# A two-helix minibinder against a bacterial Nudix hydrolase domain

The target is a bacterial protein containing a Nudix hydrolase domain. Its binding site consists of a helix, the long loop that follows it and part of a neighbouring strand.

Target sequence: MINYVTGFMFSEDKQYVVLIRKRTPSWQNNKVNAPGGKIEKGESIEQAIVREFHEETGVETRQADWKTVITLTRPKLKKIYFLCCFSDQVYLAKSMEKEEIFLSKVAELPDNVVPNLRWLIPLILEEHVFINIPIDYVSVK

Starting binder, 64 residues: SEEEERIRRYYQNLMVEALGEHIQRFDESGKDDEESRKRFVKEFLEIARKYRRLKREELRKARQ

Predicted structure:
């Protein structure tokens, strides 16, 4: 099983989110996701998102900036930890690798976002809930 | 305790199944308007709160 982190950094006014235009793996080519990647051996979830976010965007964050919101699991295949952070450092994010980093309006996501972002983003932004629910998402094919 | 862990696991599994079905129905609907997304989120949170409440009630009984 491979473990992944995906991090949503929102502006403090919640109007913008940092997204990435994927080139790899091939099934994500030209799709939009949030920054993230594989958790390396010996790395915590927080260490992984700090590293991945910096590698992709050039923005240095602290582990304490990130909160785990939800976990999705495909049994025997992969587990993805979704984290969020609210910071105006979104305006400092830039493309550090081949995959393009850009600021997206939360109210108007690109047509080619990976499908789960369309429900994850509004869920994370729900005002009365700071969700730390470790929900294993096992029943969706 | 072993019984407490069984209760936690039981309600976690029920919640995950219900939330997975809720997500699948939303994905299959193809709906993408703001009102549909807000309703999805509200119902998602109601499901999560339901199973967390049931879990707490059963843990309280097990501790008496």
């Amino acid at each position: 099983m491979i473990n992944y982190v995906t991090g949503f950094m929102f502006s403090e006014d919640k109007q913008y989110v940092v997204l990435i235009r994927k080139r790899t793996p091939s099934w994500q080519n030209n799709k939009v996701n949030a920054p993230g990647g594989k958790i390396e051996k010996g790395e915590s979830i927080e260490q992984a998102i700090v590293r991945e976010f910096h590698e992709e965007t050039g923005v240095e964050t602290r582990q304490a900036d990130w909160k785990t919101v939800i976990t999705l699991t495909r049994p025997k295949l992969k587990k993805i930890y979704f984290l969020c952070c609210f910071s105006d450092q979104v305006y400092l994010a830039k493309s550090m690798e081949k995959e393009e980093i850009f600021l997206s309006k939360v109210a108007e996501l690109p047509d080619n976002v990976v499908p789960n972002l369309r429900w994850l983003i509004p869920l994370i932004l729900e005002e009365h809930v700071f969700i730390n629910i470790p929900i294993d998402y096992v029943s969706v094919k | 305790s072993e019984e407490e862990e069984r209760i936690r696991r039981y309600y976690q599994n029920l919640m995950v199944e219900a939330l997975g079905e809720h997500i699948q129905r939303f994905d299959e609907s193809g709906k993408d308007d703001e009102e549909s997304r807000k309703r999805f989120v509200k119902e998602f949170l109601e499901i999560a709160r339901k199973y967390r409440r049931l879990k707490r009630e059963e843990l309280r009984k097990a501790r008496q």

Every effect described here rests on a model's assessment of the interface, so both structures and outcomes are computed, not measured.

The binder's first helix lays Val16, Leu19 and Ile23 along the target loop, at Asp136, Ile135 and Tyr137. Binder Ile23, Phe26 and Phe40 gather around target Trp119, while Val41, Phe44 and Leu45, on the second helix, meet target Leu123. All changes are made in the binder, and every residue numbered 70 or higher belongs to the target. Each round is compared with the reference, the best design so far, and its changes are kept only if it outperforms that design.

## The face against the target helix

Round 1 puts isoleucine in place of Phe40 and tryptophan in place of Arg49, and computed binding goes down. Phe40 rests on target Trp119, whereas Arg49 has no lasting partner. Losing the aromatic pairing may matter, but the variant cannot be placed reliably on the target.

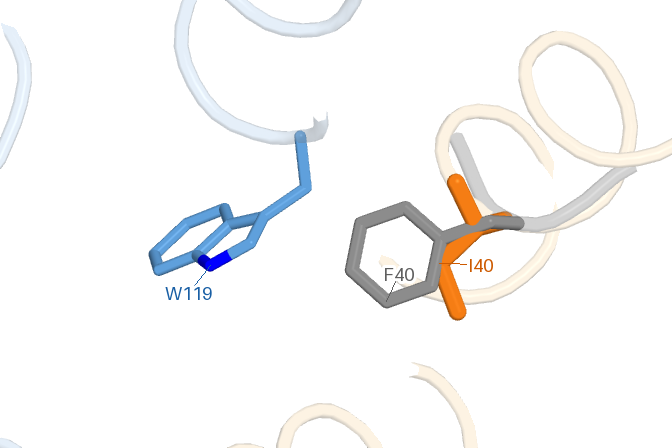
Isoleucine (new side chain, orange) in place of Phe40 (old, gray) beside target Trp119 (blue), overlaid on the reference pose. The close-ups each come from a single predicted structure, whose polar contacts are dashed; some don't hold up in repeat predictions, and the text doesn't count them.

With aspartate in place of Gly20 and proline in place of Val41, round 2 underperforms badly in silico. Gly20 lies at the edge of target Tyr137 and Ser139, and Val41 sits against Pro122, Leu123 and Glu126. No dependable pose emerges. Proline probably disturbs the second helix, and aspartate may crowd the loop.

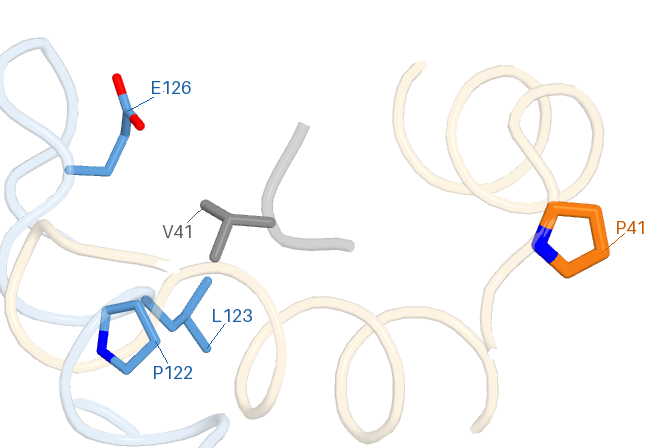
Proline in place of Val41, overlaid on the reference pose near target Pro122, Leu123 and Glu126.

Round 3, alanine in place of Phe40 with methionine in place of Leu45, is computed to be unfavorable. Alanine removes the ring that meets target Trp119, and methionine substitutes a more flexible chain where leucine touches Leu123, Glu126 and Val129. Either could loosen the fit, though the new arrangement is uncertain.

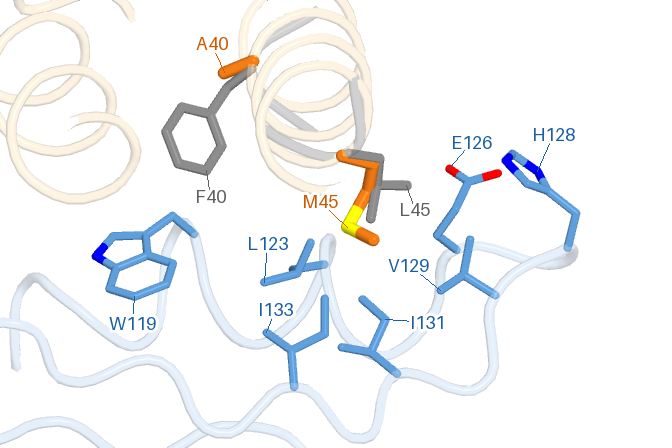
Alanine in place of Phe40 and methionine in place of Leu45, overlaid on the reference pose near target Trp119, Leu123 and Val129.

In round 4, arginine stands in place of Ile23 and aspartate in place of Phe44, and computed binding falls steeply. Ile23 normally lies against target Trp119 and Tyr137, and Phe44 against Leu123 and Ile135. The variant finds no convincing position, plausibly because charged groups are costly to bury among such residues.

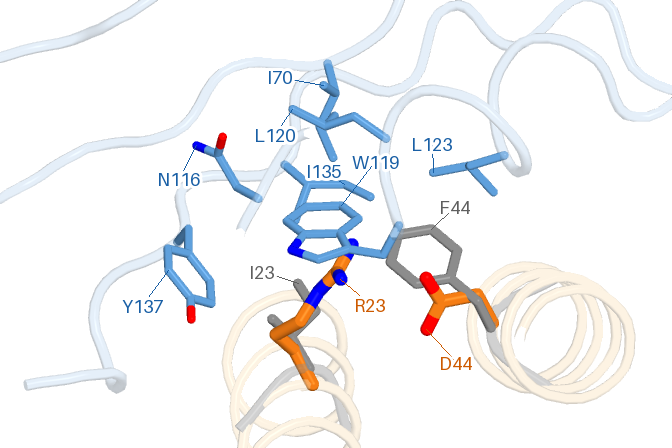
Arginine in place of Ile23 and aspartate in place of Phe44, overlaid on the reference pose near target Trp119, Leu123, Ile135 and Tyr137.

Round 5 has glutamate in place of Ile23 and methionine in place of Gln24, and it underperforms in silico. Glutamate trades packing on two aromatic rings for a hydrogen bond to target Tyr137, while methionine only grazes Val140. The binder shifts and picks up other contacts, but its Phe26, Val41 and Phe44 each lose a nonpolar partner, apparently a poor exchange.

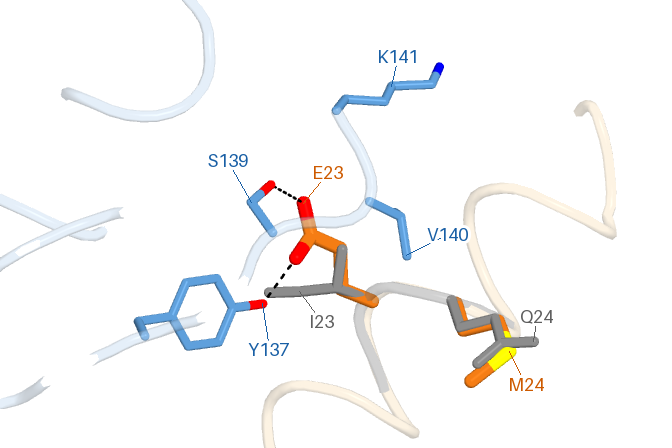
Glutamate in place of Ile23 and methionine in place of Gln24 near target Tyr137 and Val140, with the reference overlaid on the new pose.

Glutamate in place of both Phe40 and Arg52, in round 6, leaves computed binding about level. Position 40 lets go of target Trp119, as does binder Phe26, and the pose shifts. Where Arg52 only brushed Ile133, Glu52 meets His128 and Val129 and hydrogen-bonds to the Phe130 backbone. Binder Arg49 also forms a salt bridge with Glu126. These gains may offset the losses.

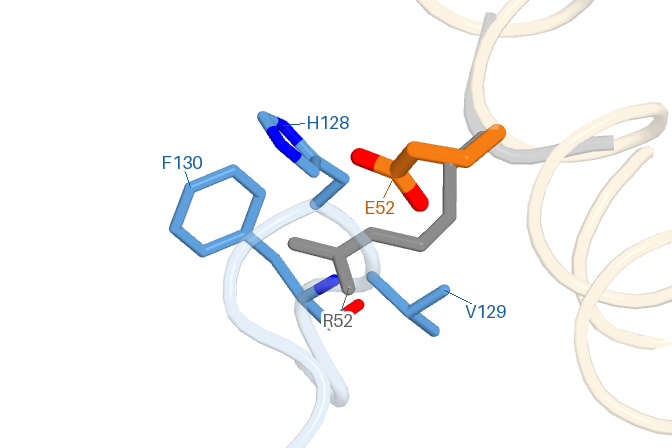
Glutamate in place of Arg52 near target His128, Val129 and Phe130, with the reference overlaid on the new pose.

Round 7 brings serine in place of Asp27 and leucine in place of Phe40, a pair computed to be unfavorable. Asp27 has no stable contact, so suspicion falls on the loss of the ring beside target Trp119, though there is no trustworthy pose to confirm this.

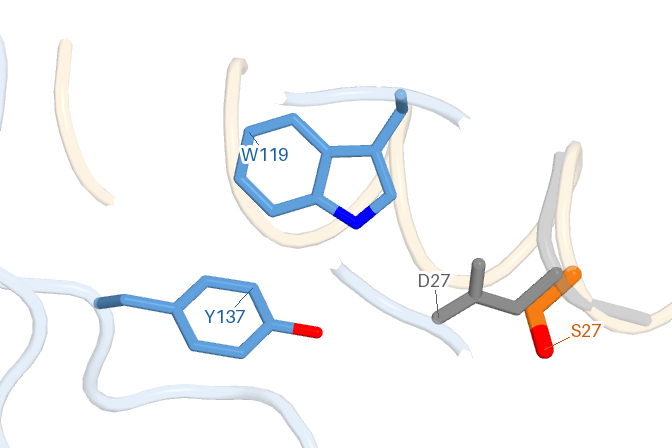
Serine in place of Asp27, overlaid on the reference pose near target Trp119 and Tyr137.

Asparagine in place of Glu17 and glutamate in place of Phe44 send computed binding far down in round 8. Glu17 has no regular partner, while Phe44 covers target Leu123 and Ile135. The variant's placement is unresolved, but as in round 4, an acid at this nonpolar spot is the likely burden.

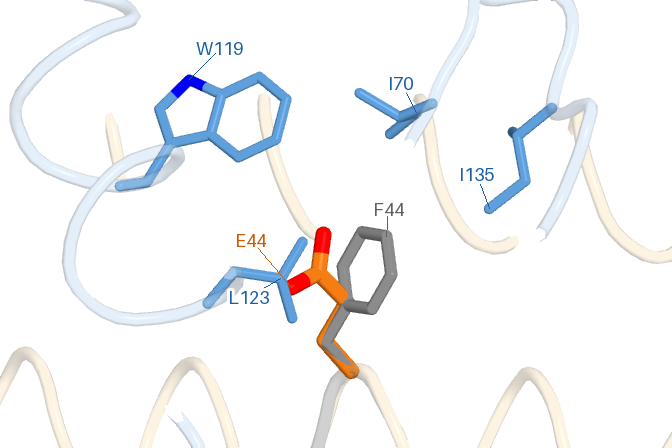
Glutamate in place of Phe44, overlaid on the reference pose near target Ile70, Leu123 and Ile135.

## The rim of the interface

Round 9 puts aspartate in place of Gln12 and asparagine in place of Gln24. It outperforms the start by a wide margin in silico and becomes the reference. Gln12 only skimmed target Pro134 and Asp136, Gln24 had no firm contact, and neither new residue holds one. Elsewhere, binder Phe44 reaches Ile70, and binder Asp32 loses its salt bridge to Arg118. These contacts do not explain so large a gain.

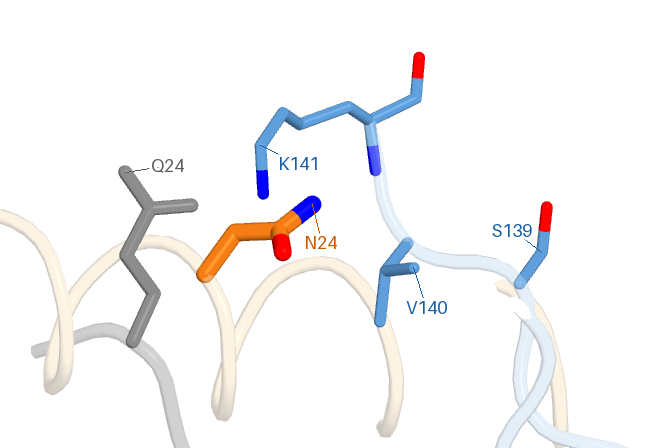
Asparagine in place of Gln24 near target Ser139, Val140 and Lys141.

Glycine in place of Ala48 and glutamate in place of Arg49, in round 10, are computed to be roughly neutral. Neither position engages the target steadily before or after, which may explain the tolerance. Binder Ile23 adds a contact with Ile135, but the reference stands.

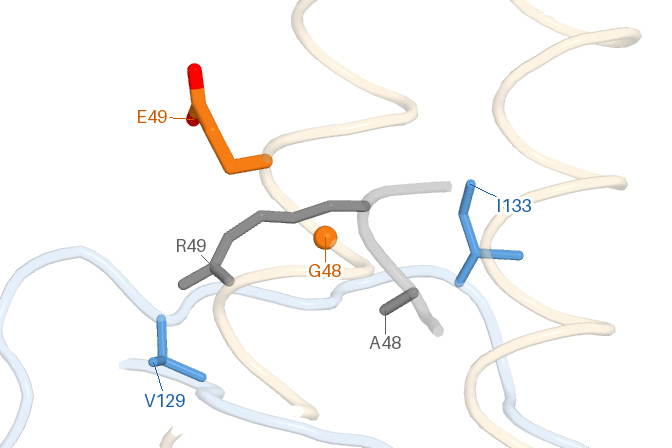
Glycine in place of Ala48 and glutamate in place of Arg49 near target Val129 and Ile133.

Round 11 sets phenylalanine in place of Asp27 and tyrosine in place of Arg52, and computed binding drops. The old residues hardly reach the target, whereas Phe27 lies against Pro115, Asn116 and Trp119, and Tyr52 against Ile133. The added contacts leave the decline unexplained.

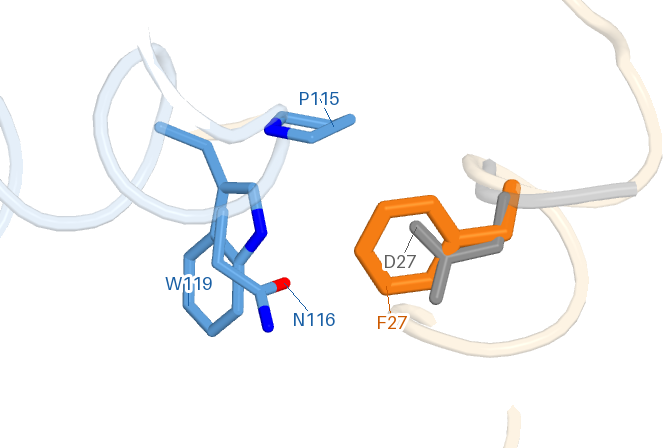
Phenylalanine in place of Asp27 near target Pro115, Asn116 and Trp119.

With glutamate in place of Asp27 and isoleucine in place of Arg37, computed binding goes up in round 12, and both changes join the reference. One methylene longer than aspartate, Glu27 hydrogen-bonds to target Trp119 and touches Ser139. Arg37 held its positive charge close to target Arg118, while Ile37 rests on Arg118 and Pro122 without that repulsion. Either change, or both, could supply the gain.

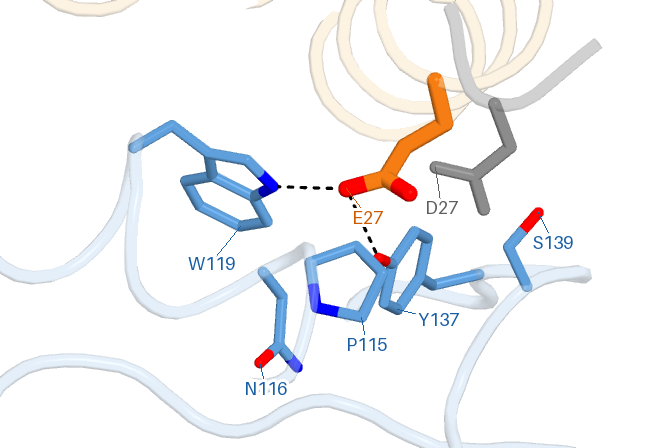
Glutamate in place of Asp27 near target Trp119, Tyr137 and Ser139.

## The first helix along the target loop

Round 13, threonine in place of Ile23 with arginine in place of Glu27, is computed to be strongly unfavorable. The smaller, more polar threonine keeps target Trp119 but loses Tyr137. Arginine leans on Tyr137, yet its side chain cannot accept the hydrogen bond from Trp119. Binder Asp12 and Leu45 also lose their respective contacts with Ile133 and Val129, suggesting a wider loosening.

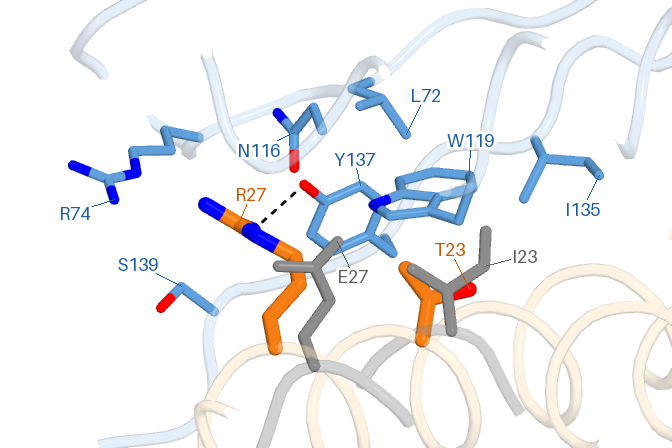
Threonine in place of Ile23 and arginine in place of Glu27 near target Trp119, Tyr137 and Ser139.

Valine in place of Met15 and leucine in place of Ile23 underperform in silico in round 14. The short valine no longer reaches target Ile131. Leucine keeps both Trp119 and Tyr137, but binder Glu27 loses its hydrogen bond, so the different branching at position 23 may unsettle that neighbour.

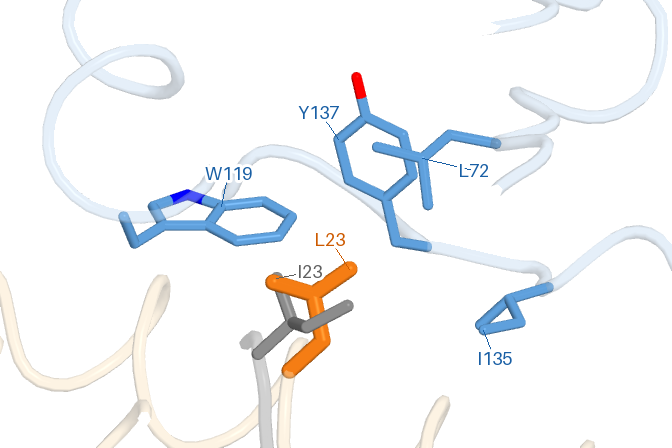
Leucine in place of Ile23 near target Trp119 and Tyr137.

Round 15 introduces phenylalanine in place of Val16 and tyrosine in place of Phe40, and computed binding declines. Valine lay against target Ile133 and Ile135, whereas the larger ring meets Ile135 and Asp136. Tyr40 still rests on Trp119. The pose shifts, bringing binder Asn24 to Lys141 and taking binder Asp12 off Ile133, perhaps to accommodate the added bulk.

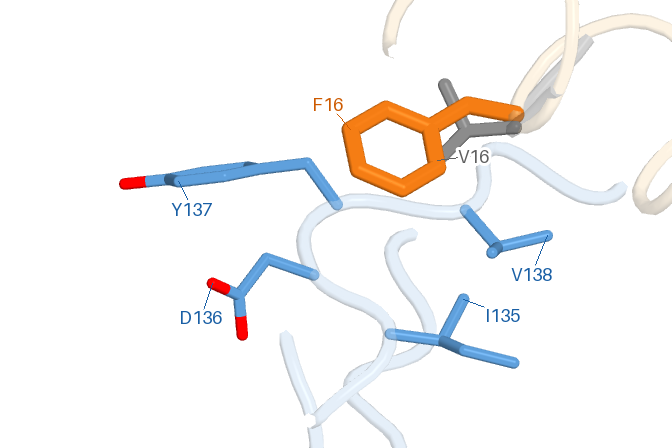
Phenylalanine in place of Val16 near target Ile135 and Asp136, with the reference overlaid on the new pose.

In round 16, leucine in place of Val16 and tryptophan in place of Ile37 lower computed binding sharply. Both are larger, yet each loses a partner: Leu16 keeps target Ile135 but not Ile133, and Trp37 keeps Arg118 but not Pro122. Compact, beta-branched side chains may fit these spots more closely.

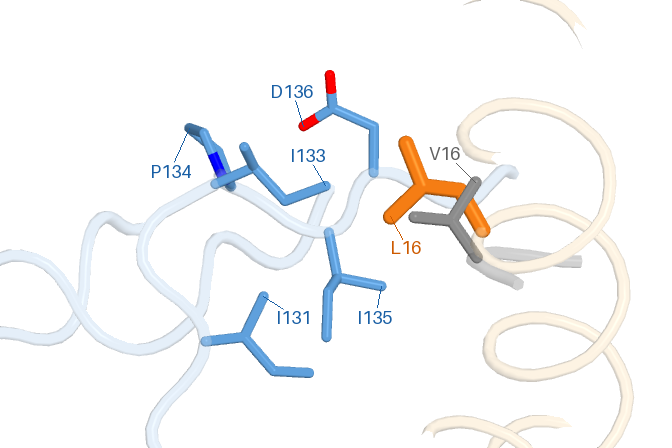
Leucine in place of Val16 near target Ile133 and Ile135.

## Around target Leu123 and Glu126

Round 17 carries alanine in place of Leu19 and lysine in place of Leu45, and is computed to be unfavorable. Alanine scarcely reaches target Ile135, which leucine covered. Lysine forms a salt bridge with Glu126 and keeps Val129, but leaves Leu123. The ion pair seems not to repay the nonpolar packing lost at the two positions.

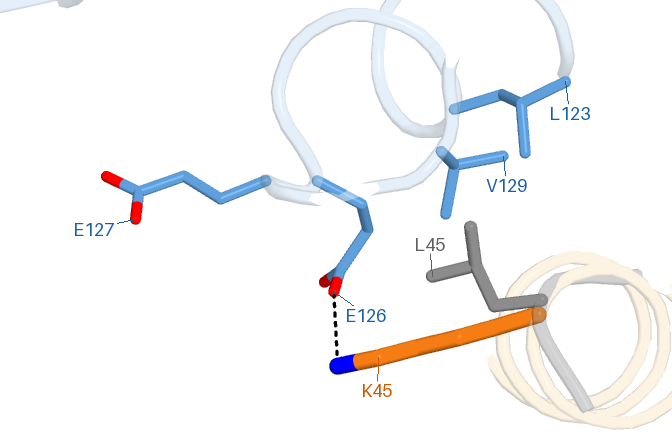
Lysine in place of Leu45 near target Leu123, Glu126 and Val129.

With glutamate in place of Val41 and tyrosine in place of Leu45, round 18 underperforms heavily in silico. Both positions keep their partners, and tyrosine adds a hydrogen bond to the backbone of target Leu123. Glu41, however, brings a negative charge close to Glu126. Repulsion is a likely cause, although tyrosine's bulk may contribute.

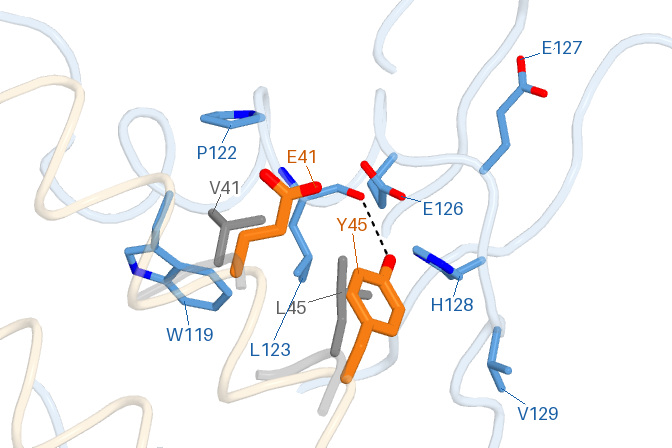
Glutamate in place of Val41 and tyrosine in place of Leu45 near target Pro122, Leu123, Glu126 and Val129.

## The interface as a whole

The best design is that of round 12, which far outperforms the start in silico and has a confidently predicted interface. It differs from the start by Asp12, Asn24, Glu27 and Ile37.

Final sequence: SEEEERIRRYYDNLMVEALGEHINRFEESGKDDEESIKRFVKEFLEIARKYRRLKREELRKARQ

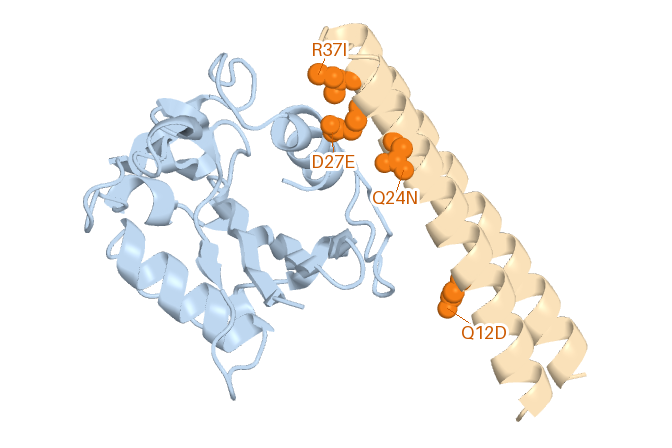
The final complex, with the target pale blue, the binder pale orange and the side chains that differ from the start as orange spheres.

The predictions favor a closely fitted nonpolar face, although paired changes make each residue's share an inference. On the binder's first helix, aliphatic Met15, Val16 and Leu19 cover target Ile131, Ile133 and Ile135. Binder Ile23 and the rings of Phe26 and Phe40 surround Trp119. On the second helix, branched, uncharged Ile37, Val41 and Leu45 follow the target from Arg118 to Val129, and aromatic Phe44 meets Ile70 and Leu123.

At the rim, the favored design uses polar side chains. Binder Asp12 touches Ile133, Glu27 hydrogen-bonds to Trp119, and Asn24 and Arg52 bond to the backbone of Val138 and Phe130, respectively. Positions 48 and 49 appear more tolerant.

The predictions disfavor variants with charge at binder positions 23, 41, 44 or 45, proline at 41, more bulk at 16 or 37, or shorter side chains at 15 or 19. They also favor keeping Phe40, whose replacement breaks even only in a shifted pose with new contacts elsewhere.